Designing a small binder for ribosome-binding factor A

How does a small protein grip a surface that is both charged and greasy? The site on ribosome-binding factor A from the Parcubacteria group poses that problem: a helix crowded with glutamates and arginines lies beside strands with exposed hydrophobic side chains.

The target sequence is MNYRSERLTKVFEEELSRIIERELEFPGAIVTITSVQFSDKLEHANIGFSVFPSEKAEESLETLNENKFELRRTLAKKVTMKTMPQIDFKIDHGSENAAVVEKLLIDDNNK

The starting binder, 80 residues long, is SIEATKEEALRYVESGIEIAKELLRRGVDPKLVSRYLKNFEKQRDFLENYEFKDELIVQTIADKARRIYKMAKRELEDAQ

Structure prediction before any mutation:
Amino acid sequence: MNYRSERLTKVFEEELSRIIERELEFPGAIVTITSVQFSDKLEHANIGFSVFPSEKAEESLETLNENKFELRRTLAKKVTMKTMPQIDFKIDHGSENAAVVEKLLIDDNNK
Amino acid sequence: SIEATKEEALRYVESGIEIAKELLRRGVDPKLVSRYLKNFEKQRDFLENYEFKDELIVQTIADKARRIYKMAKRELEDAQ
Repeated sequence: MNYRSERLTKVFEEELSRIIERELEFPGAIVTITSVQFSDKLEHANIGFSVFPSEKAEESLETLNENKFELRRTLAKKVTMKTMPQIDFKIDHGSENAAVVEKLLIDDNNK
Repeated sequence: SIEATKEEALRYVESGIEIAKELLRRGVDPKLVSRYLKNFEKQRDFLENYEFKDELIVQTIADKARRIYKMAKRELEDAQ
């Protein structure tokens, strides 16, 4: 990967984030795209995202997956690429790990 | 510190809300801009009402506030 790939990654992430904010809702949750990783031939884009609170993570993943083909189609209208990669979403567990510790403390209080 | 990170996040939220209001006055993509506002309000509600035990959690909210702020600012710059 070189300087052009880094610019492409930034543009892709920015436009995808903009489309997600405009078109999707995540009730009671804050969803943030945290990474974009392209495969070697740009056939796939692996998209990491974080969710707060963490109990909304699976619901948020379902929303993203249900819309991933429409997101790809819309993105193709806004970002010039020879071939638009397939979009794959994955949960960024960094925030989930911190939220799990916080939940355990709350549950102790509830007996 | 948690307090410092909350203050940073709230600065982005407050500045972002002002930019979003200006974008609405100019009629810039009202659907997108109202979503930015909903996000800022959600972030503020968590920051003000949630009892955080871990700075990493506050940092994820601060990161989102900063990202939405930058997107709103870009919309304003592109409109000029």

Every structure and outcome here is computed, and none is measured. Each mutant is compared with the parent, the best design so far, which stays in place unless a replacement is announced. Substitutions come in groups, so individual explanations are inferences.

If R35K + Y50K + M71T is applied to the binder, predicted binding falls sharply. The mutant has no reliable placement on the target. In the parent, Arg35 pairs with target Glu25 and hydrogen-bonds to the Leu24 backbone, Tyr50 rests on target Phe52, and Met71 covers target Ser17 and Arg18. Lysine keeps arginine's charge but offers fewer hydrogen bonds, and the other substitutions give up nonpolar surface.

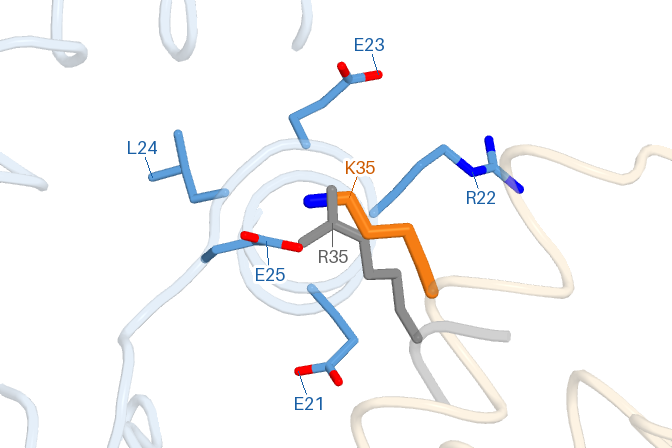
R35K beside target Glu21 through Glu25, with the old side chain gray, the new one orange and target residues blue. Here and below, any dashes link polar atoms that lie close in one sampled model; some don't hold up in repeat predictions, and the text doesn't count them.

Were the binder to take on L32D + K38R + R67S, the expected result would be a large loss of binding. Its position again becomes uncertain. Aspartate cannot copy Leu32's nonpolar contact with target Arg18 and Arg22, and serine cannot replace Arg67's salt bridge to target Glu13. Arg38 at least retains the charge that pairs with target Glu25.

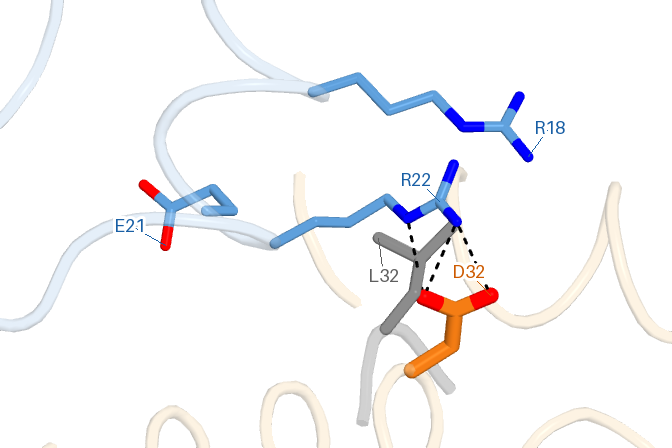
L32D beside target Arg18, Glu21 and Arg22.

Following D29N + D54S + E75Q, the modelled complex is much less stable. No convincing arrangement emerges. The parent's Asp29 pairs with target Arg18 and Arg22, and its Glu75 with Arg18, so neutralizing both plausibly weakens the hold on that basic patch. Binder Asp54 has no lasting contact to lose.

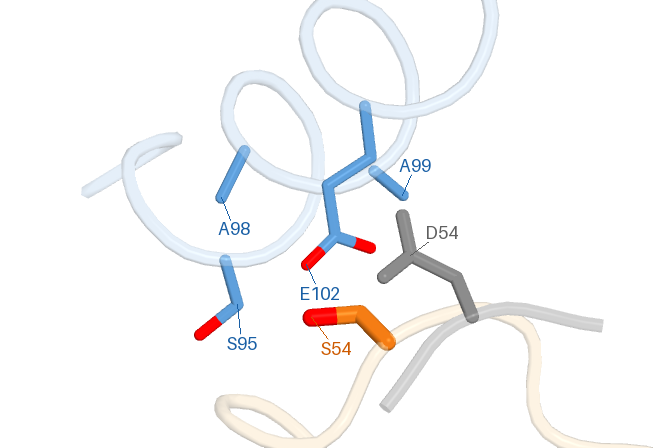
D54S with target Ser95, Ala98, Ala99 and Glu102.

With D29N + K70E + K73Q, predicted binding drops steeply. The binder shifts, losing the salt bridges at its position 29 and the one from its Lys31 to target Glu23. Binder positions 70 and 73 make no steady contact before or after, so contacts do not reveal their part.

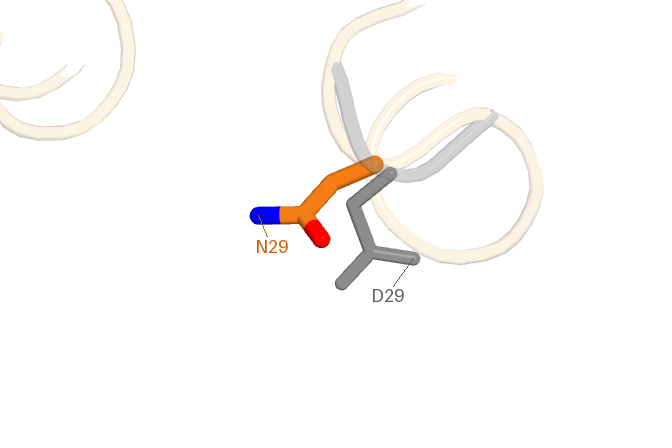
D29N, with the old binder laid onto the new pose and no target residue close enough to draw.

Giving the binder D29R + K31R + F46L would bring a large predicted loss of binding. The mutant finds no dependable fit. Arg29 puts positive charge where aspartate pairs with target arginines, and Arg31 remains positive where lysine already sits near target Arg22. Leucine also removes the ring that Phe46 lays against target Ile30, Phe52 and Pro53.

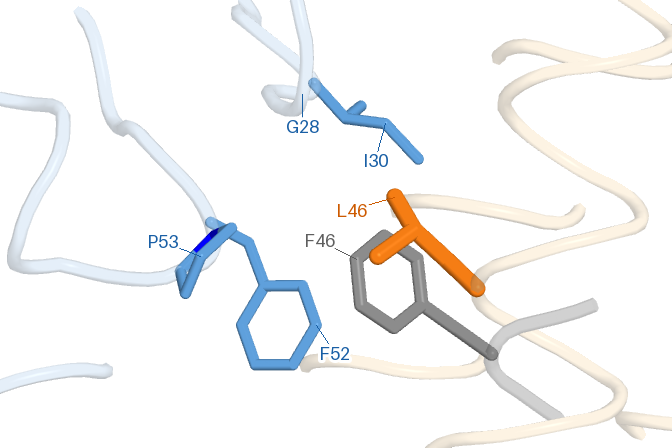
F46L beside target Gly28, Ile30, Phe52 and Pro53.

Following Y36F + F46Y + R74E, the modelled complex is more stable. Binder Tyr46 keeps the ring contacts and adds a hydrogen bond to the backbone of target Gly28. Binder position 74 trades a salt bridge with target Glu14 for one with Arg18, while Phe36 only grazes the target. The new hydrogen bond and charge pairing may both help, even though binder Asp29 loses its salt bridges. This mutant becomes the parent.

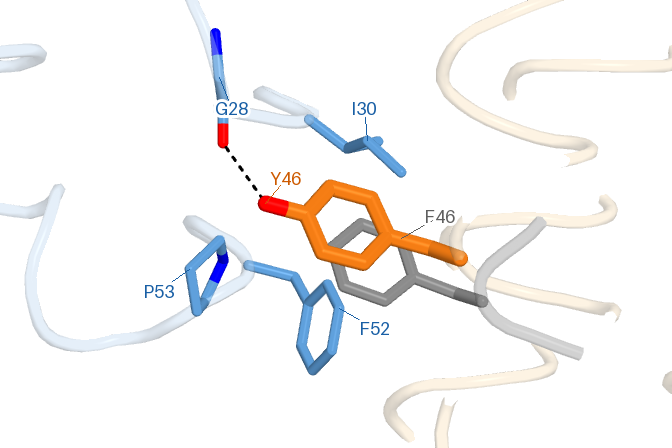
F46Y beside target Gly28, Ile30, Phe52 and Pro53.

If K53E + I57T + E74Q is applied, binding is expected to go down. Neutral Gln74 loses the salt bridge to target Arg18. Binder Thr57 still meets target Phe52 but no longer Ser95, and Glu53 gives up a faint contact with target Glu102. The lost charge pair and the smaller, more polar residue at 57 are both plausible causes.

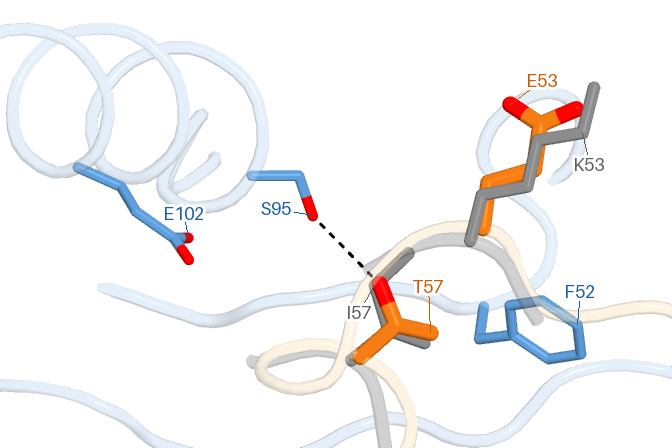
I57T and K53E with target Phe52, Ser95 and Glu102.

Were the binder to take on Y46L + K64R + M71A, predicted binding would suffer badly. No trustworthy placement remains. Leucine lacks Tyr46's ring and hydroxyl, and alanine cannot span target Arg18, Glu21 and Arg22 as Met71 does. The parent's Lys64 pairs with target Glu21 and hydrogen-bonds to the Val31 backbone, a geometry that bulkier arginine may not match.

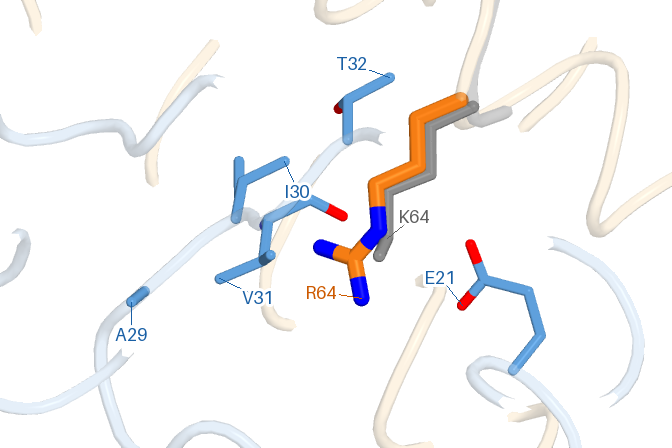
K64R, laid onto the earlier design's pose, with target Glu21 and Ala29 through Thr32.

Following E18A + D29N + M71Q, the modelled complex is about equally stable. Binder positions 18 and 29 have no steady target contact before or after. Gln71, similar in length to methionine, still lies along target Arg18 and Arg22 and adds hydrogen bonds to Glu21 and Arg22. A polar residue seems acceptable here if it reaches far enough.

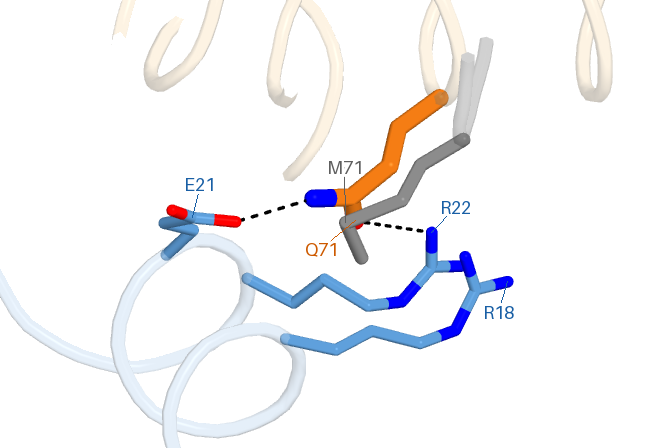
M71Q beside target Arg18, Glu21 and Arg22.

If D29N + Q43I + R67F is applied, predicted binding goes up. Binder Ile43 settles against target Ile30, which glutamine only brushes. Phe67 gives up arginine's salt bridge, in this parent made with target Glu14, and lies across target Ser17 and Arg18. An arginine's stem and flat tip can both make good partners for a ring. Binder Asn29 stays clear of the target, so added nonpolar contact is the likeliest explanation. These substitutions are carried forward in the new parent.

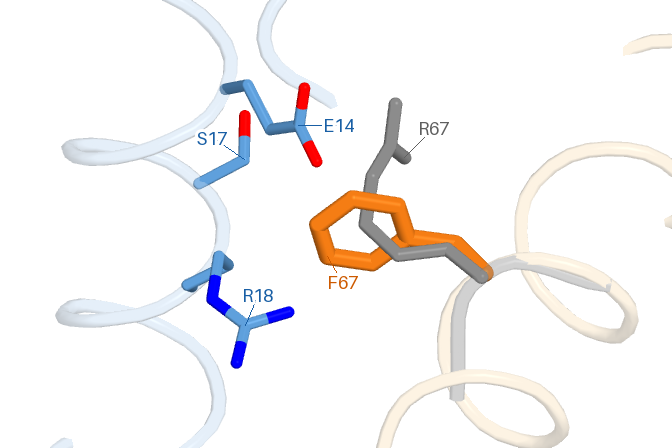
R67F with target Glu14, Ser17 and Arg18, the old binder laid onto the new pose.

Adding F52W + T60F + F67N would cause a large predicted loss of binding. The binder moves, and its Asn67 loses the hold on target Ser17 and Arg18. Binder Trp52 still meets target Phe52, but Phe60 touches target Thr34 instead of Thr32, and binder Ile61 parts from target Phe52. Extra bulk may be displacing the binder while the small amide leaves a gap.

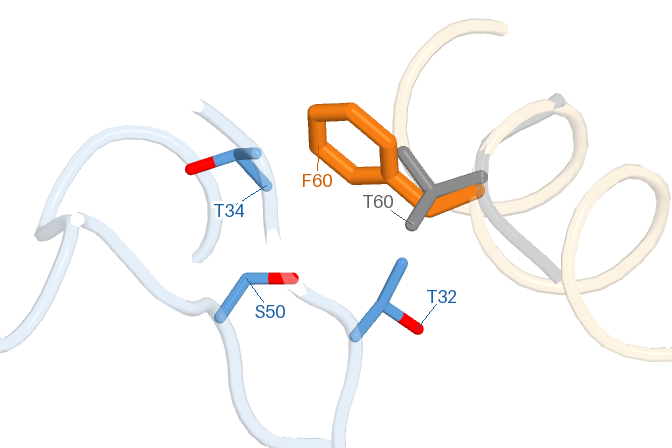
T60F with target Thr32, Thr34 and Ser50, the old binder laid onto the new pose.

Following F36Y + F67R + E74R, the modelled complex is less stable. All three restore starting residues. Binder Tyr36 remains peripheral, Arg67 touches target Ser17 but not Arg18, and Arg74 replaces the salt bridge to target Arg18 with a nearby like charge. That target arginine appears to prefer a ring and an acid as neighbors.

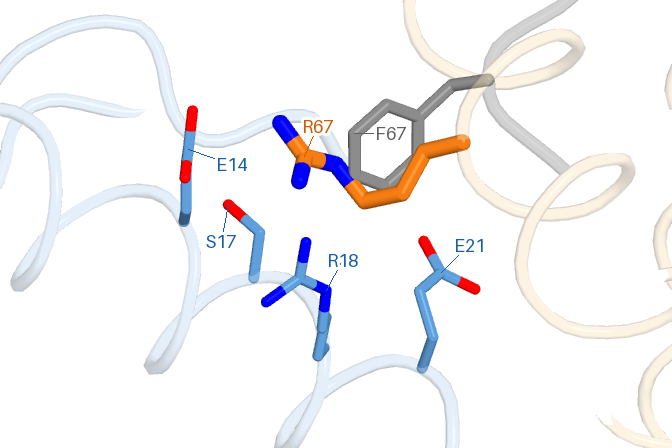
F67R beside target Glu14, Ser17, Arg18 and Glu21.

If L56M + I57P + K64H is applied, predicted binding stays roughly flat. Binder His64 keeps lysine's contacts with target Ile30, Thr32 and the Val31 backbone, and replaces the Glu21 salt bridge with hydrogen bonds to Glu21 and Thr32. Binder Pro57 still touches target Phe52, and Met56 reaches target Ser95. Hydrogen bonding may matter more at position 64 than a full charge.

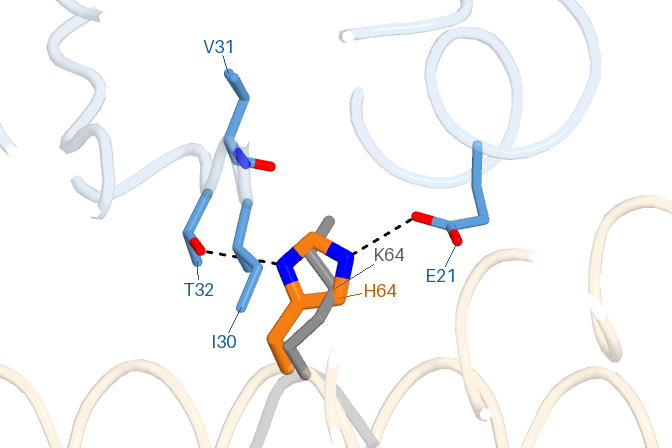
K64H beside target Glu21, Ile30, Val31 and Thr32.

Were the binder to take on N39K + I43W + M71N, the predicted loss of binding would be severe. Binder Lys39 gains a salt bridge to target Glu21 and Trp43 still meets target Ile30, but the binder shifts and its Arg35 loses target Glu25. Short Asn71 offers only a hydrogen bond to target Arg22 in place of methionine's broad contact. A new salt bridge need not repay a disturbed fit.

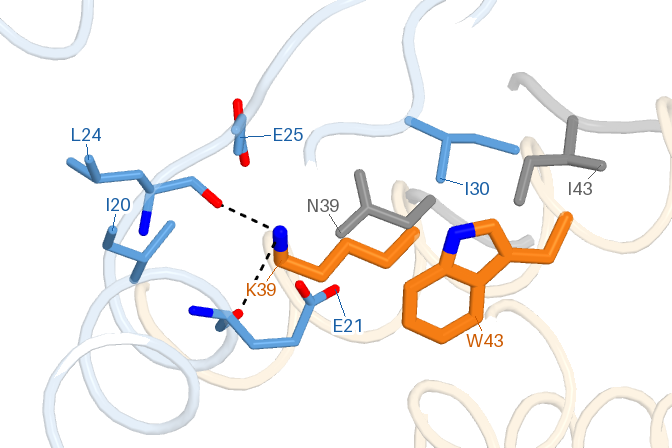
N39K and I43W with target Ile20, Glu21, Leu24, Glu25 and Ile30.

Following K42V + L56A + M71Y, the modelled complex is about as stable as before. Binder Val42 loses lysine's hydrogen bonds to the backbone of target Phe26 and Ala29, while Ala56, like leucine, makes no steady contact. Tyr71 covers target Arg18 and Glu21 and hydrogen-bonds to Arg22. Either the lysine's bonds are dispensable or the tyrosine compensates.

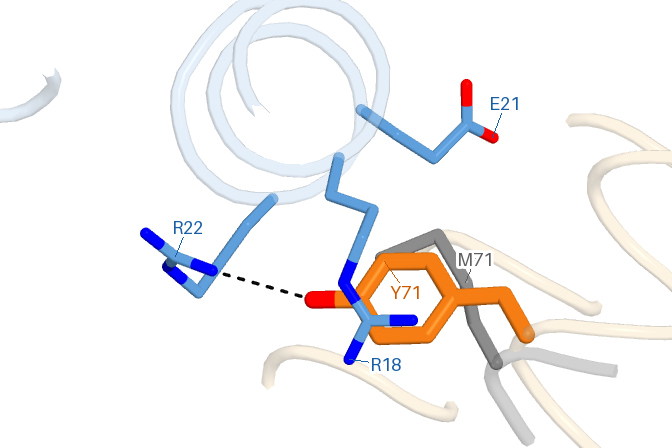
M71Y beside target Arg18, Glu21 and Arg22.

With K38E + Y46T + E75R, binding is expected to go down. Both charge reversals turn salt bridges into likely repulsions: binder Glu38 faces target Glu25, and binder Arg75 faces target Arg22. Binder Thr46 touches target Ile30 and Phe52 but loses Pro53 and the hydrogen bond to Gly28.

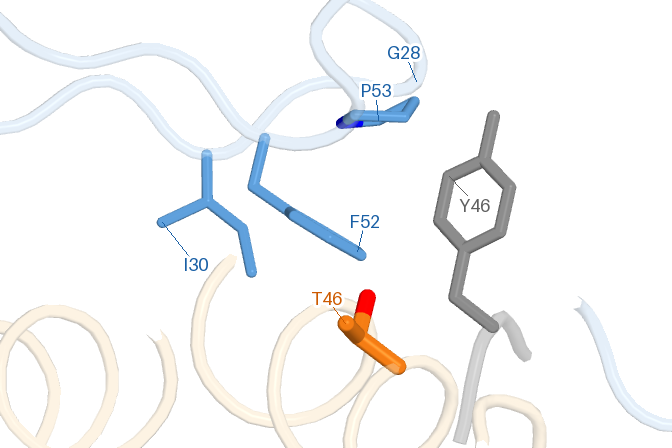
Y46T beside target Gly28, Ile30, Phe52 and Pro53.

Introducing L32Q + I68F + E74D would mean a predicted loss of binding. Binder Gln32, Phe68 and Asp74 keep their respective target partners, Arg22, Glu21 and Arg18. Elsewhere, binder Asn39 loses its hydrogen bond to target Glu21 and Lys64 parts from target Thr32. These modest changes do not clearly explain the decline.

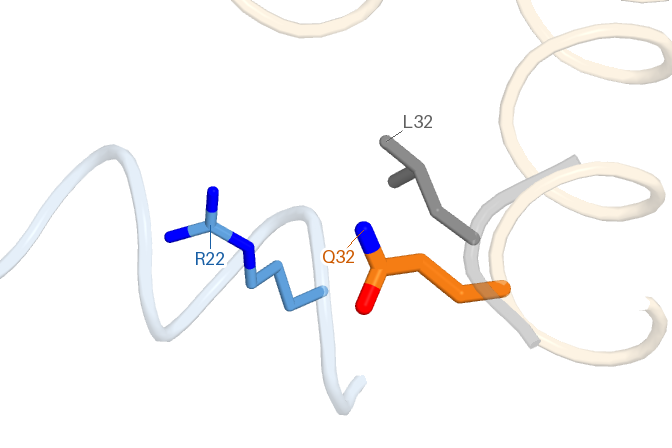
L32Q beside target Arg22.

Following V13A + L32V + D63N, modelled stability is essentially unchanged. Binder positions 13 and 63 stay out of steady contact. Val32 meets target Arg22 as leucine does, and binder Phe36 now leans on target Glu21 and Arg22, perhaps offsetting the smaller side chain.

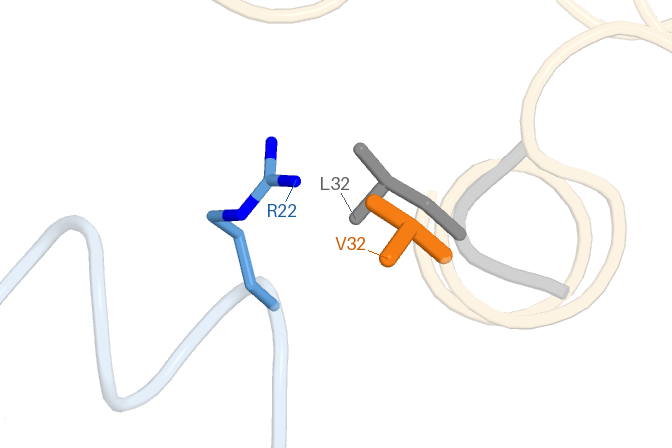
L32V beside target Arg22.

If I57M + K64A + M71F is applied, predicted binding falls sharply. The binder shifts, and its Ala64 loses the salt bridge to target Glu21 and the hydrogen bond to the Val31 backbone. Binder Met57 only skims target Phe52, while Phe71 leaves target Glu21 and Arg22 for Glu14, Ser17 and Arg18. Losing the link between the target's helix and strand at position 64 is a plausible cause, though it is not isolated.

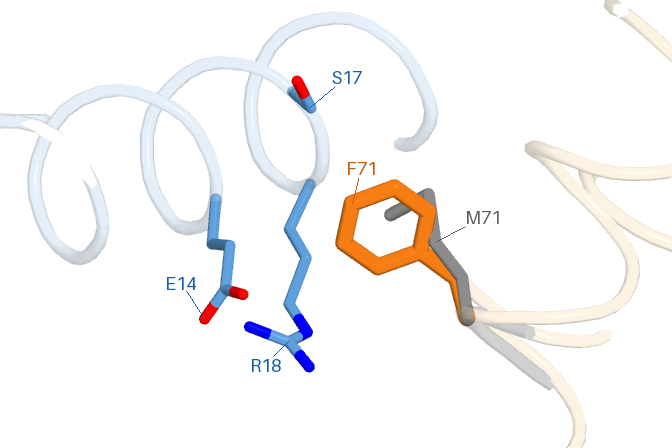
M71F with target Glu14, Ser17 and Arg18, the old binder laid onto the new pose.

The best design overall carries D29N + Y36F + Q43I + F46Y + R67F + R74E. It is predicted to bind far better than the start, with a confidently modelled interface.

Its sequence is SIEATKEEALRYVESGIEIAKELLRRGVNPKLVSRFLKNFEKIRDYLENYEFKDELIVQTIADKARFIYKMAKEELEDAQ

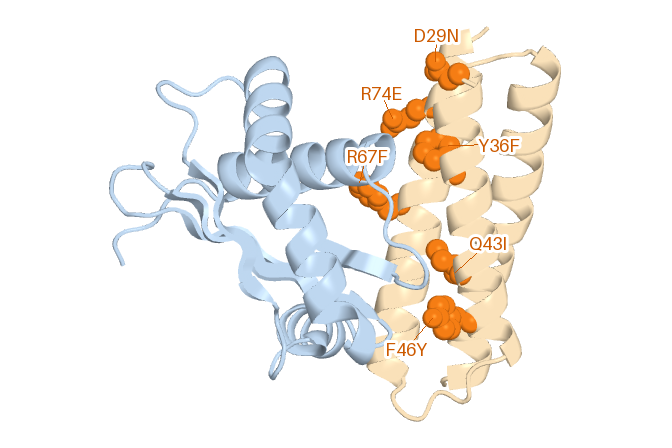
The final complex, with the target pale blue, the binder pale orange and side chains that differ from the start as orange spheres.

The predictions favor a binder that covers target Ile30, Phe52 and Pro53 with nonpolar side chains, supplied here by binder Ile43, Tyr46, Tyr50, Phe52, Ile57 and Ile61. Tyrosine suits position 46 because it can also bond to the target backbone. Near target Glu21 and Val31, binder position 64 appears to need a hydrogen-bond donor that fits, such as lysine or histidine, with Asn39 also engaging that glutamate.

Against target Arg18 and Arg22, the predictions favor phenylalanine at binder position 67, leucine or valine at 32, glutamates at 74 and 75, and a long residue such as methionine, glutamine or tyrosine at 71. Target Glu25 is matched by binder Arg35 and Lys38. The features to avoid, each seen only alongside other substitutions, are like charges facing these target residues, short side chains at binder positions 64, 67 and 71, loss of the ring at 46, and large rings at 43 or 60.